# A nanobody against a bacterial Rap1a-domain protein

Our target was a bacterial protein containing a Rap1a immunity protein domain.

Target sequence: MKRILAAVVIIMACASNSGAEETFKTVSLSSYLESRDNGGASFELIKSFVNGVADGYSWANIDTEGTWGKQFFCPPEHLAVSRDDYLDILDEYIKRNKGWLADDTPIQPIMIKSLIDEFPCKR

Starting nanobody: QVQLAESGGGLVQPGGSLRLSCSASGGTSGIKVMGWYRQAPGKQRELVASIYGRSSGTTNYADSVKGRFTISRDNVEKRVYLEMNNLKPEDTAVYYCNAHVGADEYWGQGTQVTVSS

The predicted pose of the binder on its target:
Amino acid sequence: MKRILAAVVIIMACASNSGAEETFKTVSLSSYLESRDNGGASFELIKSFVNGVADGYSWANIDTEGTWGKQFFCPPEHLAVSRDDYLDILDEYIKRNKGWLADDTPIQPIMIKSLIDEFPCKR
Amino acid sequence: QVQLAESGGGLVQPGGSLRLSCSASGGTSGIKVMGWYRQAPGKQRELVASIYGRSSGTTNYADSVKGRFTISRDNVEKRVYLEMNNLKPEDTAVYYCNAHVGADEYWGQGTQVTVSS
């Protein structure tokens, strides 16, 4: 009697991450809009990225005011702005400016322009 | 060209409640931020509460009023409210309604709230 032992070979493939030498890919306008339309876990990651960008600009705005007396955008003092508020700011700017924005535009320059448009400074 | 009118101030005993109202008129379609500030005699004007955003609104409160005061708004009527519960003598001040339209800031005339036994 031949006994056939099926050996289950578990191959643990460590994904080789060679991206350290490649240009960092950021979220483009088209990637953002596509993820928003699809929703789900991938959009939750994209939302977190977009909110990180907005938070970074907001802290830089505070630092430049403290250091040089200048702001790029002027939110009302003591205003709380939620994560969803930043997405609404971005989405409204994209809607208004769709004809001027290329699909491959990074989201970062779009976000700072949206913040300037939402919270303009006095001339 | 936004005009703000406050109402609902008055004299109340400690532990009491008041509801302030602020109506906005004029060019109100651009209002995105509304709030309440207060100024006690000899003190600087301070934020009490603000509400921001298009839908339900994102609120902010001064630490001294958290859990006692609630800001809300009516986007159709362009009104903002401040429900003030468990009032303390320290809450005695003139309360001002505030609105932002773009870079411009608008203030009401104020309504007196006095908390005294």

The site combined loop stretches, Pro76 to Ser82 and Phe119 to Lys122, with helical residues including Asp85, Asp88, Glu92 and Glu118. Numbering is sequential along each chain, with no antibody scheme, and every change was made in the nanobody. All structures and binding effects here were computed, and however believable they look, none was measured.

## CDR2 and CDR3

Round one changed Ser50 to Phe and Ala103 to Met. Ser50 had grazed the target's His78 and Leu79, while Ala103 rested against its Pro120 and Lys122. The pair was predicted to be strongly deleterious, and no reliable binding pose emerged. Either larger side chain may have crowded the interface.

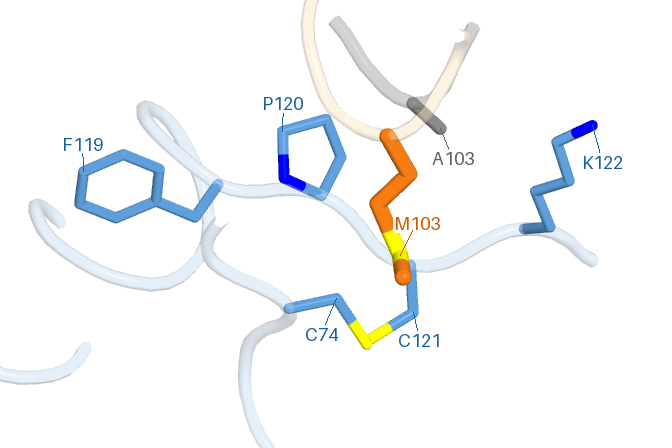
Ala103 to Met, laid onto the earlier pose near target Pro120 and Lys122, with the old side chain gray, the new one orange and target residues blue. Only one of the repeated predictions is pictured each time, with dashes for its possible hydrogen bonds; the discussion ignores those that don't recur across predictions.

In round two, we had Ser55 to Arg and Gly102 to Ser. Ser55 had no steady partner, and Gly102 just brushed target Pro120. The modelled interaction got stronger, and this became the running best. Arg55 lightly touched target Asp88, and Ser102 still brushed Pro120. Elsewhere, the nanobody's Lys32 gained a hydrogen bond to the backbone of target Glu118 and its Arg54 a salt bridge to that residue, while its Leu47 left target His78. Extra positive charge plausibly suited this acidic surface, though neither change was tested alone.

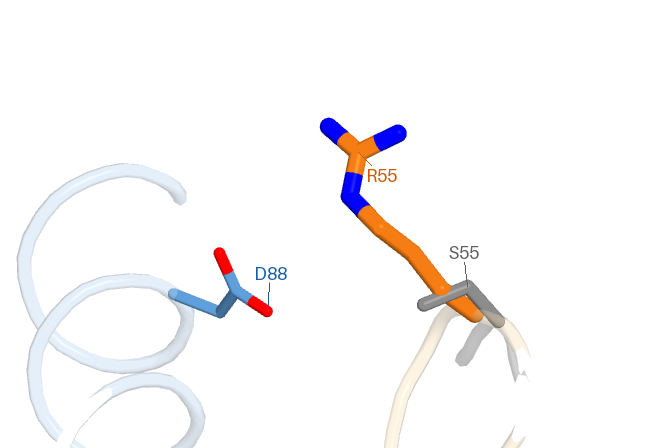
Ser55 to Arg, beside target Asp88.

## Target Pro76 and the Leu79–Phe119 patch

Round three took His100, which lay against target Pro76, to Lys. The variant was predicted to bind far more weakly and had no dependable pose. A flexible, charged chain may have been a poor substitute for a compact ring against proline.

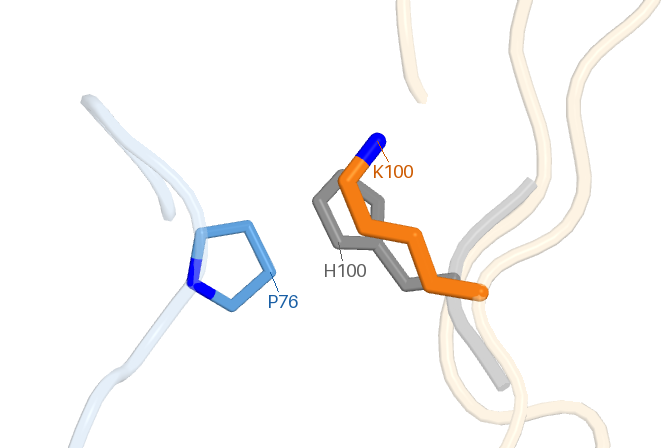
His100 to Lys, near target Pro76.

Next came Tyr52 to Val. The tyrosine had nestled among the target's Leu79, Val81, Asp85 and Phe119 and hydrogen-bonded to its Glu118. This was expected to reduce affinity sharply, and the complex could not be placed with confidence. Valine presumably lacked both the reach and the hydroxyl to do that job.

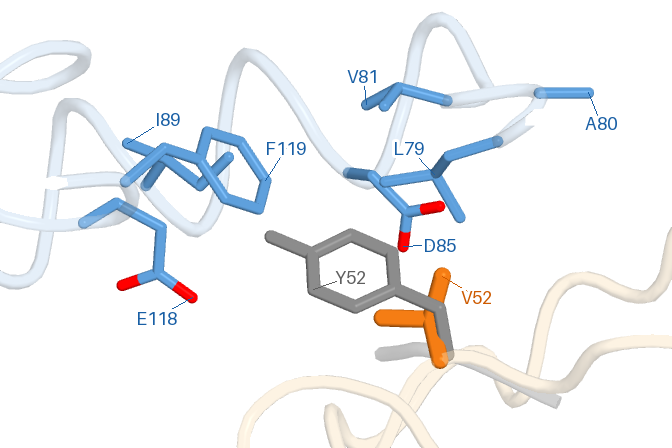
Tyr52 to Val, among target Leu79, Val81, Asp85, Glu118 and Phe119.

Round five returned to the contact with target Pro76, changing His100 to Tyr. The modelled interaction got weaker. Tyrosine still lay against the proline, so the contacts did not explain the loss.

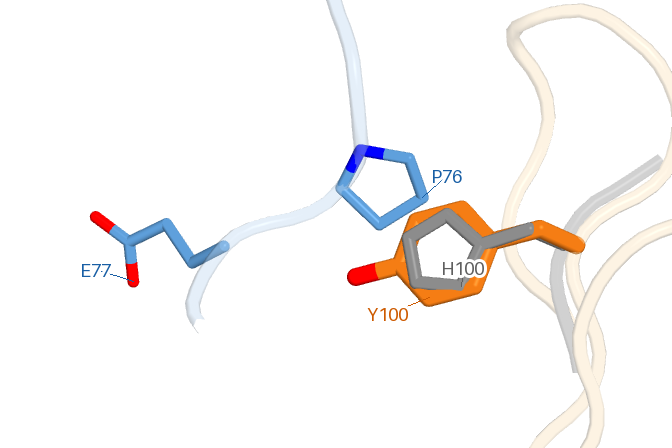
His100 to Tyr, with target Pro76 and Glu77.

## The acidic helices and neighboring loops

Round six combined Lys32 to Asn with Arg54 to Gly. Lys32 had held target Glu118 through packing, a salt bridge and a backbone hydrogen bond, and Arg54 had bridged to target Glu92 and Glu118. Predicted binding was much weaker, with no trustworthy pose. Removing both positive charges probably left those glutamates without ionic partners.

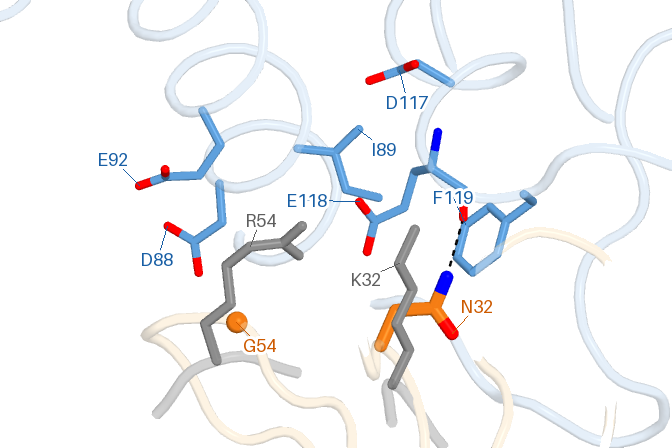
Lys32 to Asn and Arg54 to Gly, facing target Glu92 and Glu118.

In round seven the changes were Lys32 to His and His100 to Trp, at the contacts with target Glu118 and Pro76 respectively. Together they were predicted to be highly deleterious. His32 lay against target Phe119 instead of holding Glu118, and Trp100 kept Pro76. The nanobody's Leu47 regained target His78 and its Ser56 bonded to target Asp85. The lost salt bridge was a likely cost, but tryptophan's bulk may also have mattered.

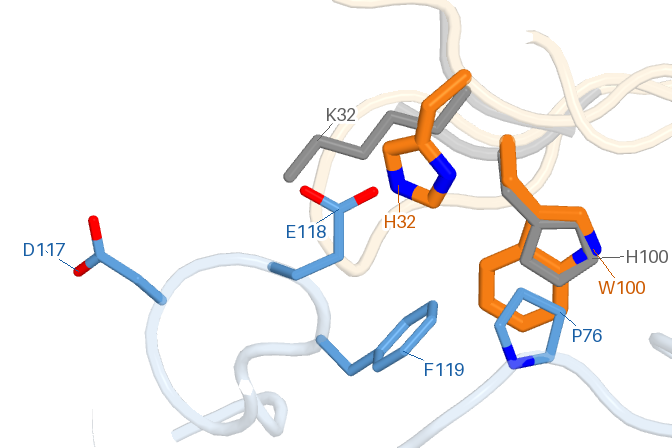
Lys32 to His and His100 to Trp, with target Pro76, Glu118 and Phe119.

Round eight paired Arg54 to Val with Ala103 to Pro. The arginine had bridged to target Glu92 and Glu118, and the alanine had touched target Pro120 and Lys122. This was expected to reduce affinity. Pro103 kept those neighbors and added target Cys121, while Val54 merely leaned on target Asp88, and the nanobody's Lys32 lost its backbone bond. The missing salt bridges may have outweighed the added packing, although the changes could not be separated.

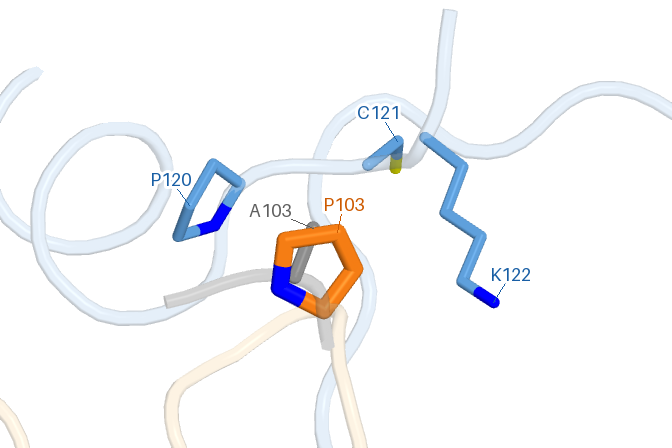
Ala103 to Pro, against target Pro120, Cys121 and Lys122.

Then came His100 to Arg, again opposite target Pro76. The modelled interaction got much weaker, even though arginine kept that contact and hydrogen-bonded to the backbone of target Cys74. Every replacement tried here was longer or bulkier than histidine, which suggested limited room.

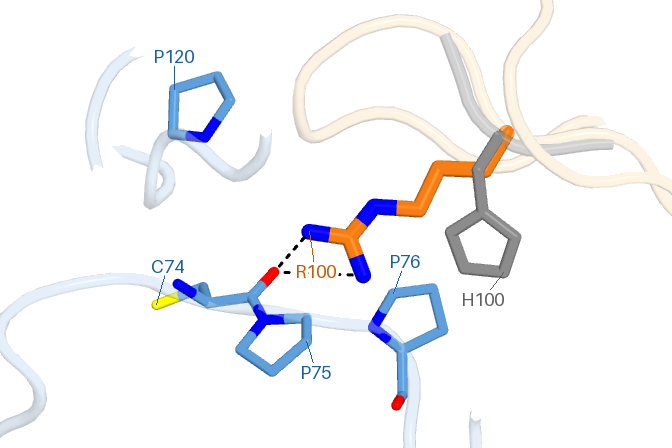
His100 to Arg, near target Cys74 and Pro76.

## Along target His78 and Leu79

Round ten changed Val33, which sat against target Leu79, to Ser. This was predicted to be deleterious. Serine still touched the leucine, the nanobody's Leu47 and Ser50 engaged target His78, and its Tyr52 reached target Ile89. Despite those additions, a small polar group was probably a poorer partner for leucine.

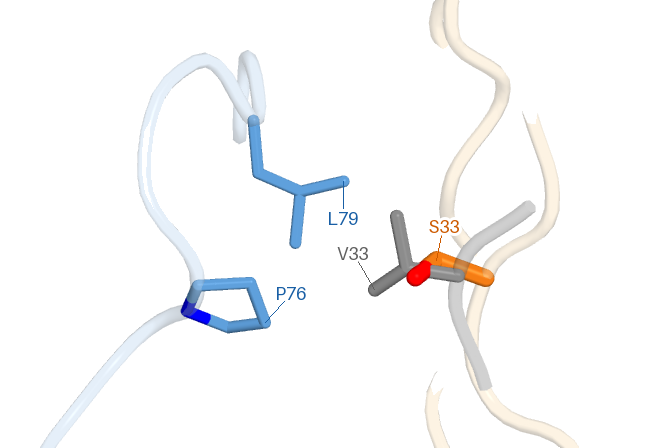
Val33 to Ser, beside target Pro76 and Leu79.

Round eleven brought Tyr52 to Trp and Arg54 to Phe. The tyrosine had covered the target's Leu79–Phe119 patch and bonded to Glu118, and the arginine had paired with target Glu92 and Glu118. The variant was predicted to bind far more weakly, without a credible pose. An oversized ring, the lost charge, or both could have been responsible.

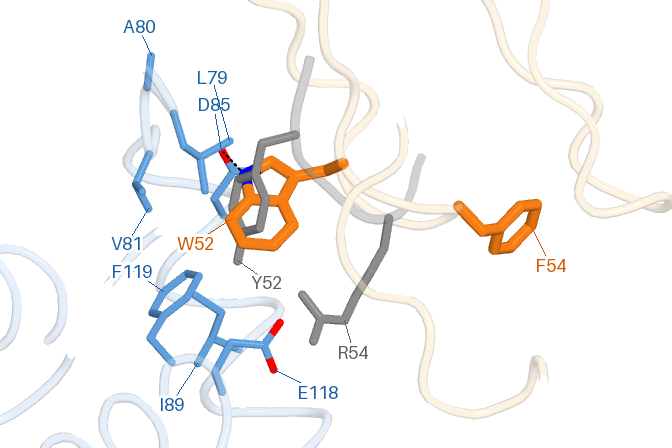
Tyr52 to Trp and Arg54 to Phe, with target Leu79, Asp85, Glu118 and Phe119.

In round twelve, Ser50, by then just skimming target Leu79, went to Asn. This was expected to enhance affinity, and it became the running best. Asn50 hydrogen-bonded to the backbone of target His78, and the nanobody's Leu47 settled against that histidine again. The amide apparently reached the loop more readily than serine's short hydroxyl.

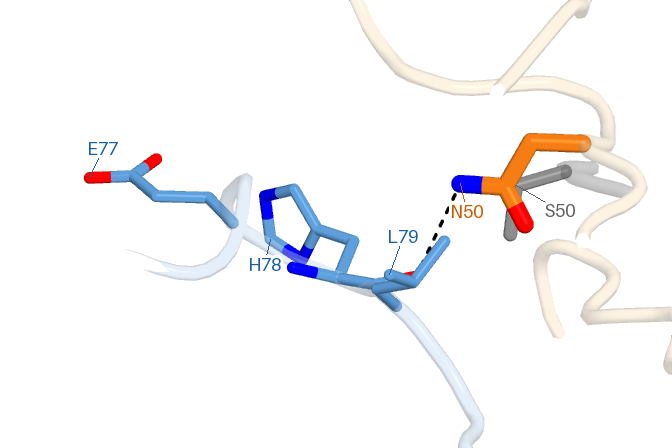
Ser50 to Asn, alongside target Glu77, His78 and Leu79.

## Around target Asp85 and Glu118

Round thirteen was Tyr52 to Ala, at the ring lying between target Leu79, Val81, Asp85 and Phe119 and bonded to Glu118. It was predicted to be severely deleterious, and no convincing pose remained. Like valine, alanine probably left the patch uncovered and the glutamate without its hydroxyl partner.

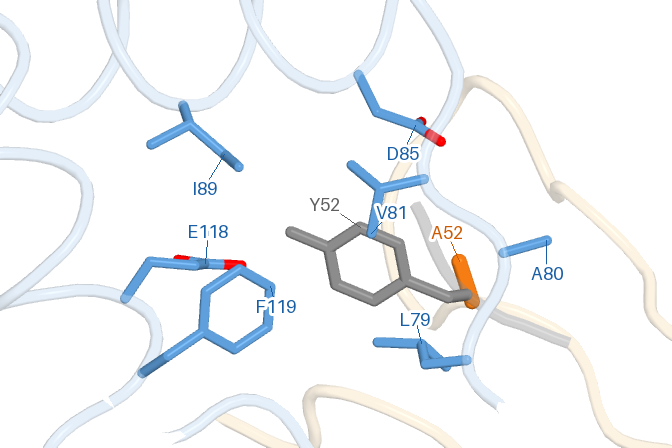
Tyr52 to Ala, laid onto the earlier pose among target Leu79, Val81, Glu118 and Phe119.

Round fourteen changed Tyr52 to Phe, removing only the hydroxyl that bonded to target Glu118. The modelled interaction became far weaker. Phenylalanine kept the ring's packing partners and added target Ile89. The nanobody's Arg54 also gained contact with target Asp88 and Ile89, and its Ser56 bonded to target Asp85. With packing preserved, the missing bond to Glu118 was the likeliest cause, implying that a ring alone was not enough.

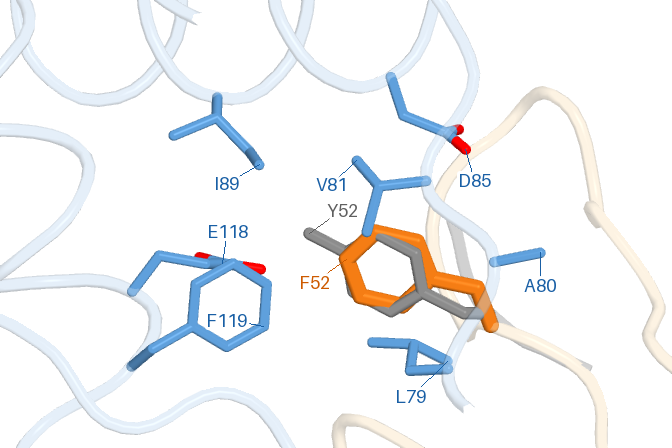
Tyr52 to Phe, with target Leu79, Val81, Asp85, Ile89, Glu118 and Phe119.

Round fifteen combined Tyr52 to Phe with Thr58 to Tyr. Tyr52 still had its bond to target Glu118 in the running best, where Thr58 touched target Ala80 and hydrogen-bonded to target Ser82 and Asp85. The pair was expected to reduce affinity greatly and gave no reliable pose. Phe52 alone had been very costly, so the share owed to Tyr58 was unclear.

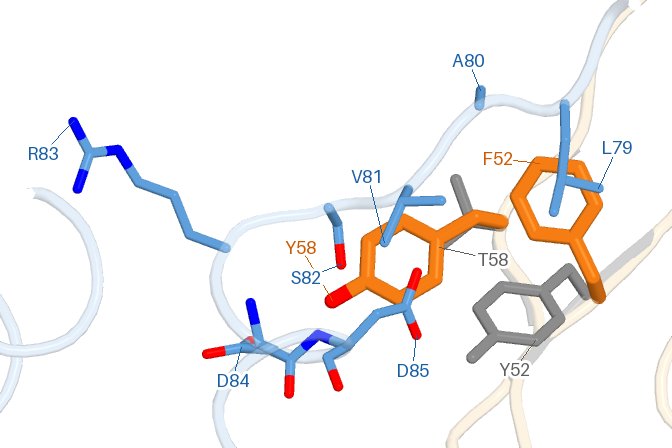
Tyr52 to Phe and Thr58 to Tyr, laid onto the earlier pose near target Ala80, Ser82 and Asp85.

Round sixteen changed Arg54 to Tyr and Thr58 to Lys, replacing the partners of target Glu92 and Glu118, and of target Ala80, Ser82 and Asp85. Predicted binding was much weaker, and the pose was uncertain. Tyrosine could not form arginine's salt bridges, and lysine may have been too long for threonine's close hydrogen bonds.

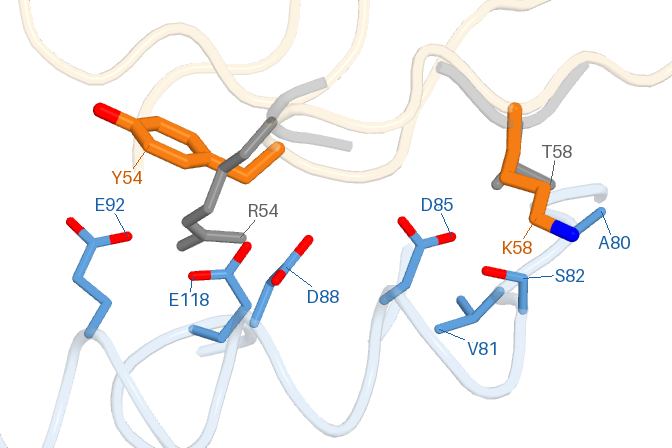
Arg54 to Tyr and Thr58 to Lys, laid onto the earlier pose near target Ser82, Asp85, Glu92 and Glu118.

## The whole interface

The best design came from round twelve and carried Ser50 to Asn, Ser55 to Arg and Gly102 to Ser. It was predicted to bind far more tightly than the start. In its confidently modelled interface, Arg55 formed a salt bridge with target Asp88, and Lys32 also bonded to the backbone of target Asp117.

Final nanobody: QVQLAESGGGLVQPGGSLRLSCSASGGTSGIKVMGWYRQAPGKQRELVANIYGRRSGTTNYADSVKGRFTISRDNVEKRVYLEMNNLKPEDTAVYYCNAHVSADEYWGQGTQVTVSS

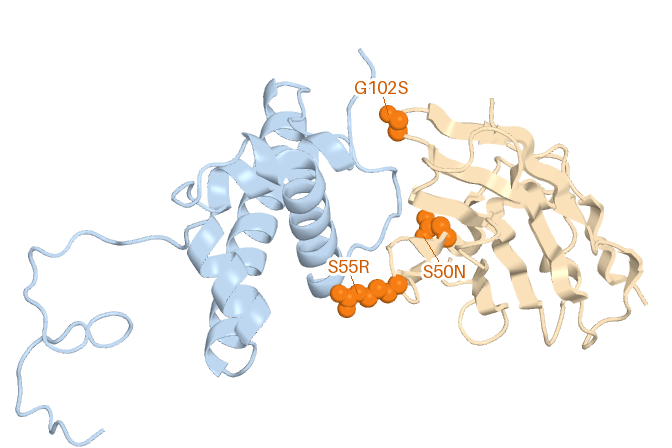
The final complex, with the target pale blue, the nanobody pale orange and side chains that differ from the start as orange spheres.

What did this target want? The predictions favored nanobody Tyr52 at the center, with its ring on the target's Leu79, Val81 and Phe119 and its hydroxyl on Glu118. They favored positive side chains at nanobody positions 32, 54 and 55, facing target Glu118, Glu92 and Asp88, although these were only ever changed in pairs with another edit. Along the target's His78–Ser82 loop, they favored a modest polar residue, Asn50, and a nonpolar Val33, with Thr58 and Asn60 supplying further hydrogen bonds. Opposite target Pro76, compact His100 was preferred. The predictions argued against replacing Tyr52, even with Phe, against stripping the positive charges, and against longer or bulkier side chains at position 100.